The binder covers a mostly helical surface of a DUF2383 domain-containing protein from Cytophagales. One helix supplies a strip of aliphatic and aromatic side chains, bordered by charged residues from the same and neighbouring helices.

Target sequence: MNVKETRGEVLDQLNKLLTSAHDAEKGYQEAAENVKDAELKSLFLAQSRERAEFGQELDREIRALGGDPEGGTSLASDLHRAWINIKSAVSGSTDKAVAEECQRGDAEALDEYRDVLEQTDIAASTRELLLRQKSKVESAHATMGRLALVV

Starting design, a 90-residue minibinder: ERWFRFRPAERRRFRRSMGRDLPPEAQEPYERFMAALGEPFPVRDARELVRAARARDAEELRRLRERFAAEGMPMLAALAELFELAIRLL

Predicted starting complex, target first:
């Protein structure tokens, strides 16, 4: 594997994580709109802001490597959120259901981080950034699981 | 025109989140959507579907459903039908 192909693969993977951060930012913003509990709303808004910060960090990393950051969210996430919003309008939602959906979204994000971090050709500073972001997503995933258990 | 396929993780998320407590009318289009979930689709058409769903435009969703069926895009047609049905329950 030569250096040019390796950098292109790393940039593609970083852009997947950037899209995942945008998906999570929007996902938590919409979750905050759907919950009734004020403390949950505040927590979800804080998570949304943190994912926006992850996106900014990834954008800078991609640019530093000479790449062009991808904008926007994924089609799958857009369709999924549209469905959840309509279903919530029809039948309502529970704070438990909202937290469970956030947990599922974070599980998907963690899969993406794991796939990128399994590559051996990532620079140490990039790896450290991704490990820090992954750790915060792991904490959020665990928190959403615990909240879904509390009625 | 760019064509996409949902990733395995994305397909798993759809399966876990969409099928619970569907009204009887939605069961058949839901099954068609799930059966076609792994098929590729044009990105532009999917974006039109997202816009119509966000606007809660039942008439545009009906038009998209008919077009997607006629053009041989069963996943998008089934999804448009699901959105159309749900919006009509509002």
């Amino acid at each position: 594997m030569n250096v040019k192909e390796t950098r292109g693969e790393v940039l593609d993977q970083l852009n997947k994580l950037l899209t995942s951060a945008h998906d999570a930012e929007k996902g938590y913003q919409e979750a905050a709109e759907n919950v009734k509990d004020a403390e949950l709303k505040s927590l979800f808004l804080a998570q949304s802001r943190e994912r926006a910060e992850f996106g900014q960090e990834l954008d800078r990393e991609i640019r530093a490597l000479g790449g062009d950051p991808e904008g926007g969210t994924s089609l799958a996430s857009d369709l999924h959120r549209a469905w959840i919003n309509i279903k919530s309008a029809v039948s309502g939602s529970t704070d438990k259901a909202v937290a469970e959906e956030c947990q599922r979204g974070d599980a998907e994000a963690l899969d993406e981080y794991r796939d990128v971090l399994e590559q051996t050709d990532i620079a140490a500073s990039t790896r450290e950034l991704l490990l820090r972001q992954k750790s915060k997503v792991e904490s959020a995933h665990a928190t959403m699981g615990r909240l879904a258990l509390v009625v | 025109e760019r064509w996409f396929r949902f990733r395995p993780a994305e397909r798993r998320r759809f399966r876990r989140s969409m099928g619970r407590d569907l009204p009887p009318e939605a069961q058949e289009p839901y099954e068609r959507f799930m059966a076609a979930l792994g098929e590729p689709f044009p990105v532009r058409d999917a974006r039109e579907l997202v816009r119509a769903a966000r606007a809660r435009d039942a008439e545009e969703l009906r038009r998209l459903r008919e077009r997607f069926a006629a053009e041989g895009m069963p996943m998008l047609a089934a999804l448009a039908e699901l959105f159309e049905l749900a919006i009509r329950l509002l």

Every structure and outcome here is a computed prediction, and none is a laboratory measurement. Each mutant is made from, and compared with, the best design so far, called the reference. Substitutions always refer to the binder.

In p.Glu10Pro/p.Leu82Tyr/p.Leu89Phe, the original glutamate lies against target Ala76 near like-charged Glu108, and the leucines graze target Trp83 and Val90. After these substitutions, the binder is predicted to lose affinity. Tyr82 reaches target Trp83, but Phe89 finds no stable partner, and binder Arg7 and Arg13 lose salt bridges to target Glu112 and Glu101. Pro10 retains target Ala76, yet may distort helix 1.

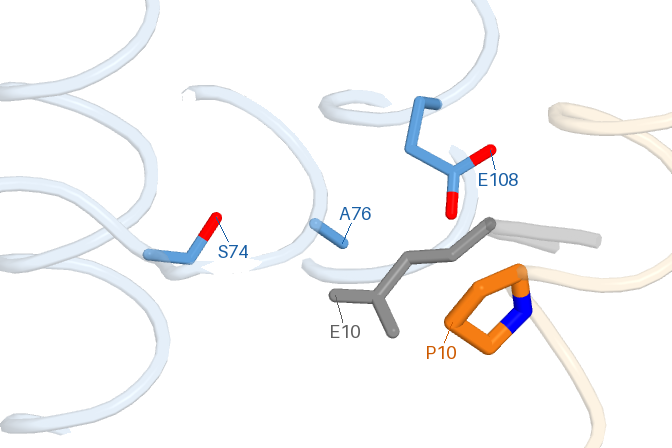
Position 10 in p.Glu10Pro with target Ser74, Ala76 and Glu108; close-ups show the old side chain gray, the new orange and the target blue. Dashes in these pictures mark polar contacts in a single prediction; the description keeps to bonds found in a majority of the models.

In p.Phe41Lys/p.Arg47His/p.Ala53Leu/p.Arg54Val, Phe41 and Arg47 originally touch target Leu75, both arginines pair with target Asp78, and Ala53 skims target Ala82 and Ile86. Carrying these changes, the binder is expected to bind far worse. Leu53 fits more closely, but Lys41 disengages, and both salt bridges vanish along with Arg47's hydrogen bond to the target Thr73 backbone. Helix 3 has probably lost its polar anchoring.

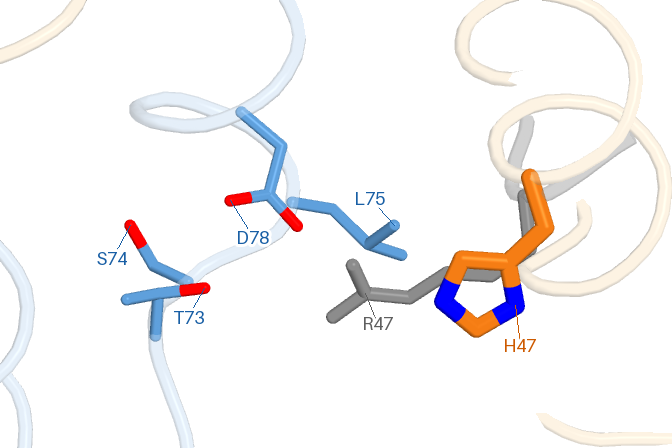
p.Arg47His with target Thr73, Leu75 and Asp78.

The mutant p.Met18Leu/p.Val50Ile/p.Ala86Leu/p.Leu90Ala replaces Met18 and Ala86, both against target Trp83; Val50, against target Asp78 and Leu79; and Leu90, against target Ala89 and Val90. The substitutions are predicted to be roughly neutral for affinity, and are not kept. Leu18 adds target His80, Ile50 preserves its partners, Leu86 shifts to target Ile86, and Ala90 retains only target Val90. These nonpolar exchanges may offset one another.

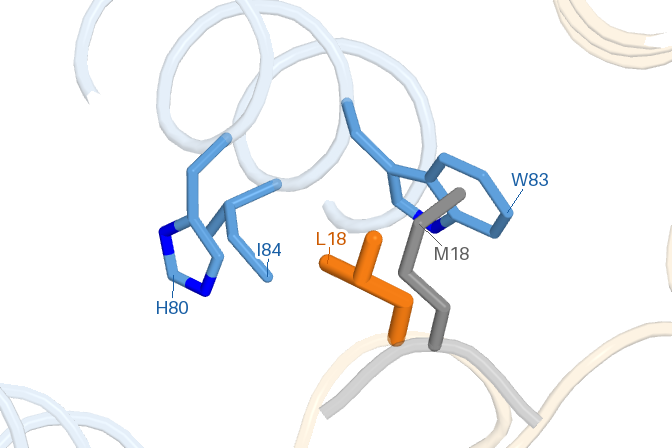
p.Met18Leu with target His80, Trp83 and Ile84.

In p.Arg13Tyr/p.Met18Val/p.Ala86Lys, the original arginine lies on target His80 and pairs with Glu101 and Glu108, while the other residues flank target Trp83. The computed result is much poorer binding. No reliable complex emerges, so new contacts cannot be read. Removing the salt bridges and placing lysine beside a nonpolar patch are both plausible causes.

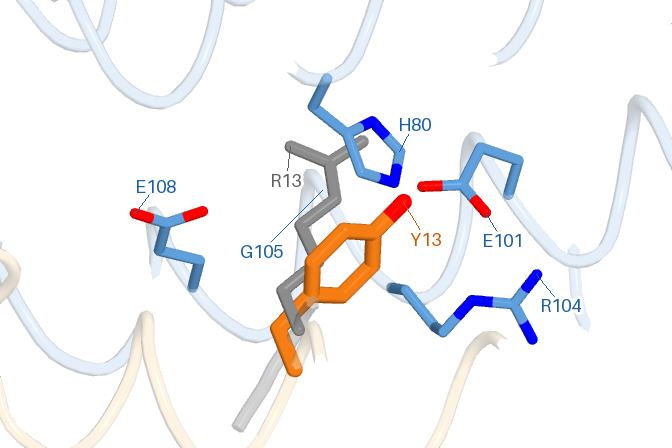
p.Arg13Tyr, superimposed on the reference pose, with target His80, Glu101 and Glu108.

In p.Glu10Asp/p.Met18Phe/p.Leu37Asp, Glu10 starts against target Ala76, Met18 against target Trp83, and Leu37 without a lasting target contact. After these changes, the model shows a loss in affinity. Asp10 and Phe18 keep those partners, while binder Arg12 loses its salt bridge to target Asp111. Asp37 remains off the interface and may unsettle helix 2, although its effect is not isolated.

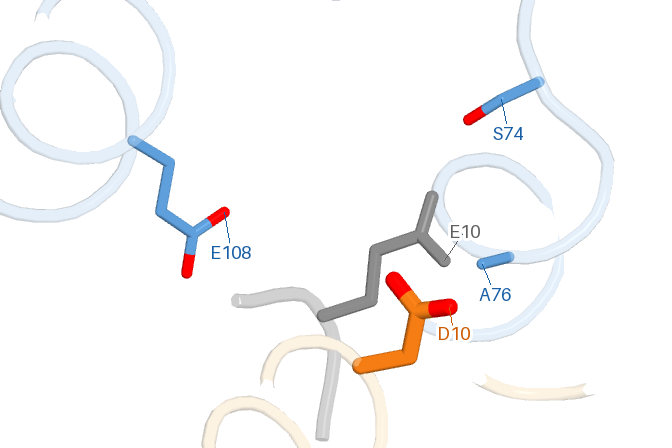
p.Glu10Asp with target Ser74, Ala76 and Glu108.

The substitution p.Phe14Met replaces a helix 1 ring resting on target Ala76 and His80. Carrying it, the binder is predicted to bind better, and becomes the reference. Met14 touches only target Ala76, but binder Met18 gains target Leu79 and a backbone hydrogen bond to Lys87, while some contacts elsewhere lapse. Removing the rigid ring may let helix 1 settle more favourably.

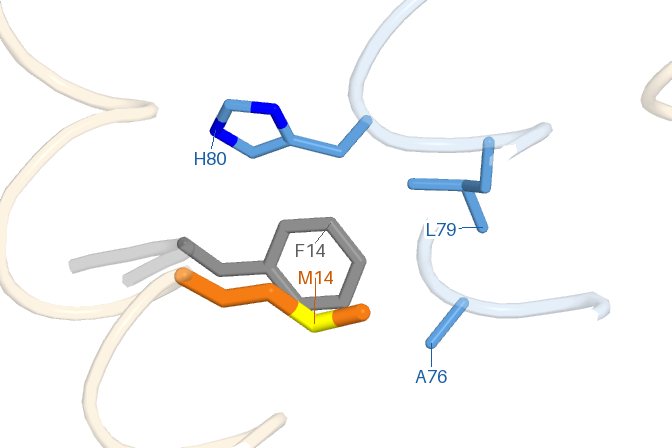
p.Phe14Met with target Ala76, Leu79 and His80.

In p.Gly19Leu, the original glycine, at the end of helix 1, only brushes target Lys87. The substitution reduces predicted affinity. Leu19 makes no persistent target contact, and binder Met14 and Arg12 lose target Ala76 and Asp111, respectively. Glycine may permit a backbone turn that leucine resists.

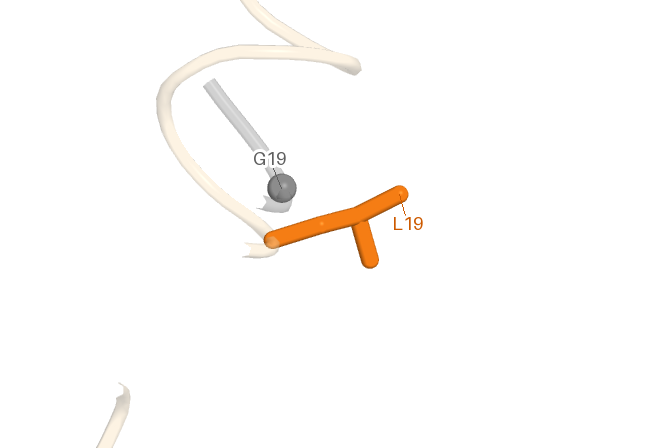
p.Gly19Leu, with no target residue near enough to draw.

In p.Glu10Ala/p.Met18Arg/p.Phe83Leu, Glu10 initially meets target Ala76, Met18 covers target Leu79 and Trp83, and Phe83 spans target Ala82, Trp83 and Ile86. The modelled outcome is markedly poorer binding. The binder has no dependable placement. A charge at position 18 and a smaller side chain at 83 could each disrupt the hydrophobic centre.

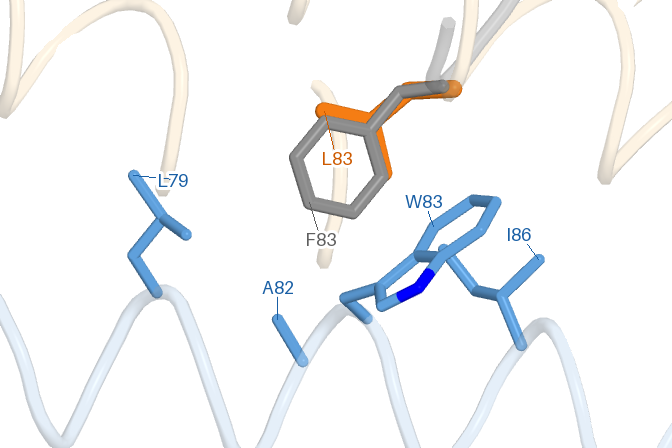
p.Phe83Leu, superimposed on the reference pose, with target Leu79, Ala82, Trp83 and Ile86.

The mutant p.Met14Asp/p.Phe41Tyr/p.Ala86Leu replaces residues touching target Ala76, Leu75 and Trp83, respectively. After these substitutions, predicted affinity is about level with the reference, which stays. Asp14 hydrogen-bonds to target His80, Tyr41 adds target Leu79, and Leu86 extends to target Ile86 and Val90. Binder Arg13 meanwhile leaves target His80, so gains and losses may balance.

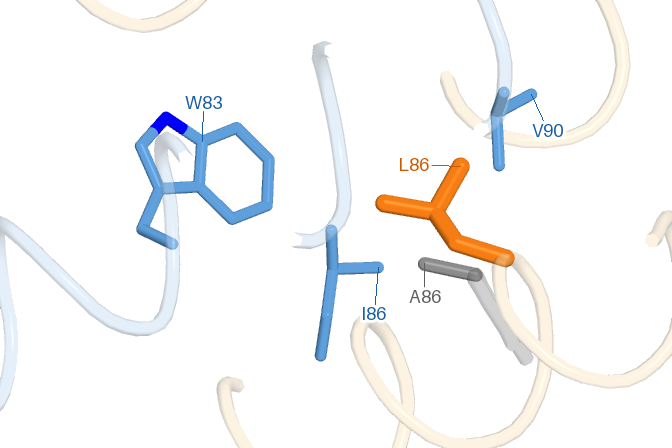
p.Ala86Leu with target Trp83, Ile86 and Val90.

In p.Arg7Ile/p.Arg13Pro/p.Phe41Met, Arg7 originally pairs with target Glu112, Arg13 with target Glu101 and Glu108, and Phe41 touches target Leu75. Carrying these changes, the binder is predicted to bind far worse. Its position on the target becomes uncertain. Both cationic partners for these glutamates are removed, and proline probably also breaks helix 1.

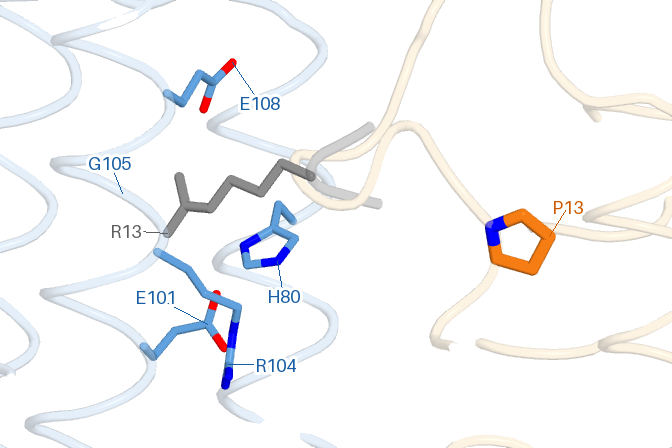
p.Arg13Pro, superimposed on the reference pose, with target His80, Glu101 and Glu108.

In p.Arg20Glu/p.Phe41Ile/p.Ala86Met, Arg20 starts beside like-charged target Arg104 with a backbone hydrogen bond to Lys87, Phe41 on target Leu75, and Ala86 on target Trp83. The substitutions enhance predicted affinity and all enter the reference. Glu20 keeps the hydrogen bond and forms a salt bridge with target Arg104, while Met86 stretches across target Trp83, Lys87 and Val90. Ile41 leaves the interface, but binder Phe4 reaches target Leu75. Charge reversal and broader nonpolar coverage may both contribute.

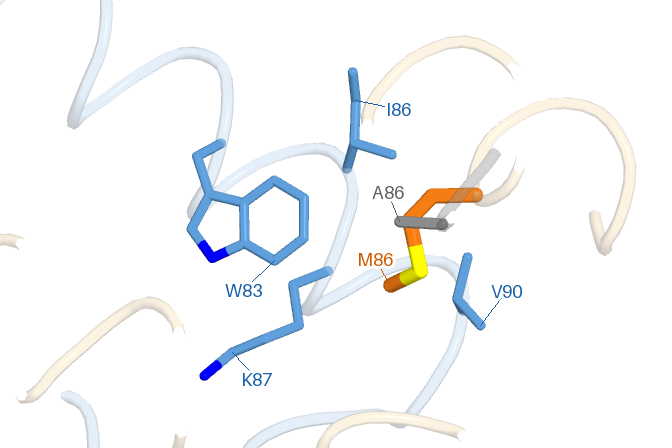
p.Ala86Met with target Trp83, Ile86, Lys87 and Val90.

In p.Phe4Tyr/p.Glu10Asp/p.Met18Phe/p.Val50Ile, Phe4 initially touches target Leu75 and Ala76, Glu10 target Ala76, Met18 target Trp83, and Val50 target Asp78 and Leu79. The computed result is improved binding, and this mutant becomes the reference. Partners change little, although Tyr4 releases target Ala76, binder Arg16 pairs with target Glu108, and binder Arg13 loses target Glu101. The contacts offer no clear explanation. Asp10 and Phe18 appeared earlier in an unfavourable mutant, so the accompanying sequence seems to matter.

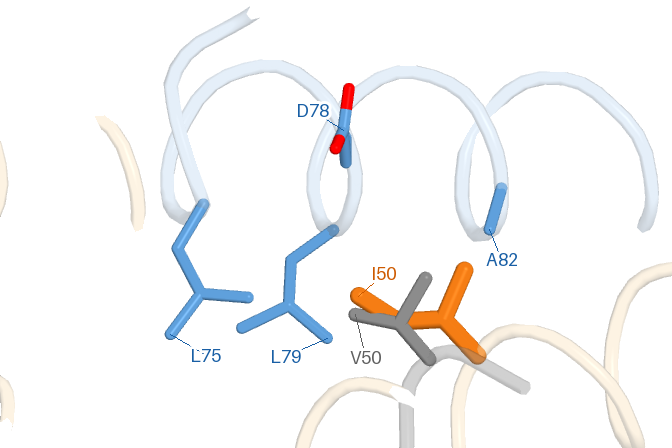
p.Val50Ile with target Leu75, Asp78, Leu79 and Ala82.

The substitution p.Ser17Asp replaces a helix 1 serine that hydrogen-bonds to target His80 and, through backbone bonds, to Trp83 and Lys87. After it, the binder is expected to lose affinity. Asp17 preserves these bonds but sits near target Glu101, suggesting that charge repulsion is responsible.

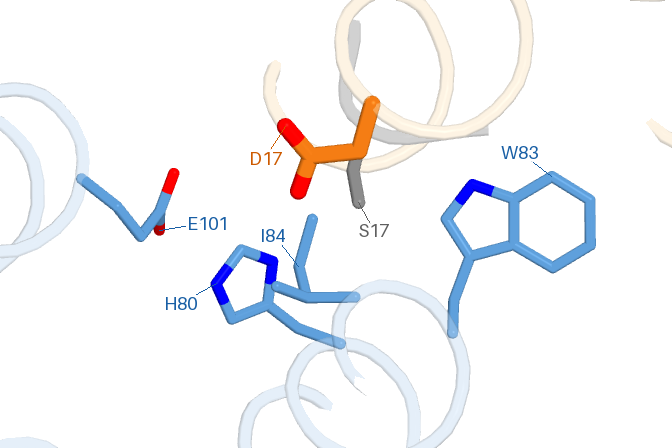
p.Ser17Asp with target His80, Trp83 and Glu101.

In p.Glu20Arg/p.Arg54Leu/p.Ile87Val, Glu20 starts with its backbone bond to target Lys87, Arg54 pairs with target Glu30 and touches Ala82, and Ile87 meets target Ile86. Carrying these changes, the binder is predicted to bind worse. Arg20 pairs with target Glu101 but approaches positive Lys87 and Arg104. Leu54 touches target Ala82 and Asn85 without a salt bridge, and Val87 keeps its partner. A poorer charge match is the likely cause.

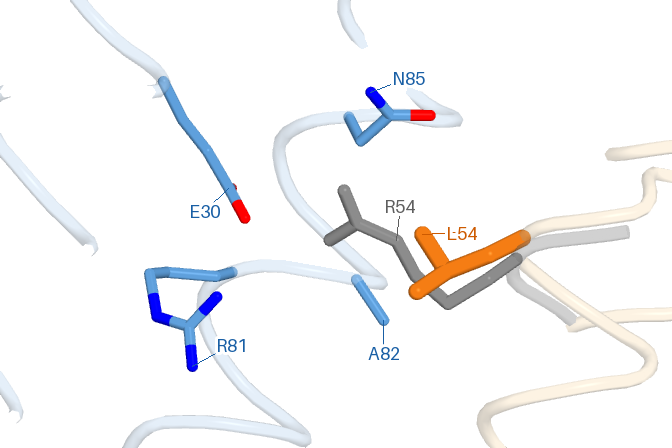
p.Arg54Leu with target Glu30, Arg81, Ala82 and Asn85.

The substitution p.Glu20Asp shortens the loop residue that forms a backbone hydrogen bond with target Lys87. It is approximately neutral for predicted affinity, and the reference stays. Asp20 preserves both bond and charge, so side-chain length appears to matter little.

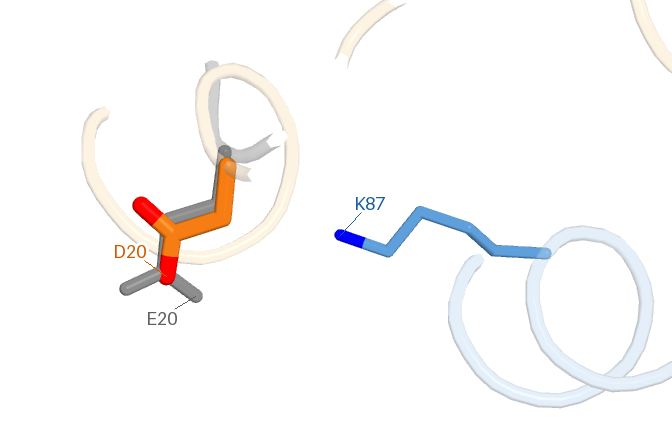
p.Glu20Asp with target Lys87.

The best design overall is p.Phe4Tyr/p.Glu10Asp/p.Phe14Met/p.Met18Phe/p.Arg20Glu/p.Phe41Ile/p.Val50Ile/p.Ala86Met. It has a confidently modelled interface and is predicted to bind far better than the starting design.

Final sequence: ERWYRFRPADRRRMRRSFGEDLPPEAQEPYERFMAALGEPIPVRDARELIRAARARDAEELRRLRERFAAEGMPMLAALAELFELMIRLL

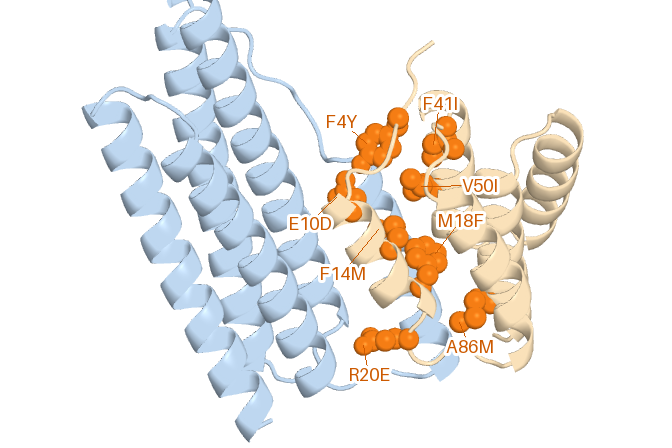
The final complex, with the target pale blue, the binder pale orange and side chains differing from the start as orange spheres.

The predictions favour nonpolar coverage of the target strip formed by Leu75, Ala76, Leu79, Trp83, Ile86 and Val90. Binder Phe18, Phe83 and Met86 surround target Trp83, Ile50 covers target Leu79, and flexible methionine is preferred to phenylalanine at binder position 14. At the rim, they favour keeping binder Arg7, Arg13, Arg47 and Arg54 opposite target Glu112, Glu108, Asp78 and Glu30, with either acidic residue at binder position 20, near target Lys87 and Arg104. Single substitutions argue against a negative charge in place of binder Ser17 and a bulky residue in place of Gly19. Less certainly, because they arise only in combinations, the predictions also disfavour proline in helix 1, positive charges at binder positions 18 and 86, and loss of the rim arginines.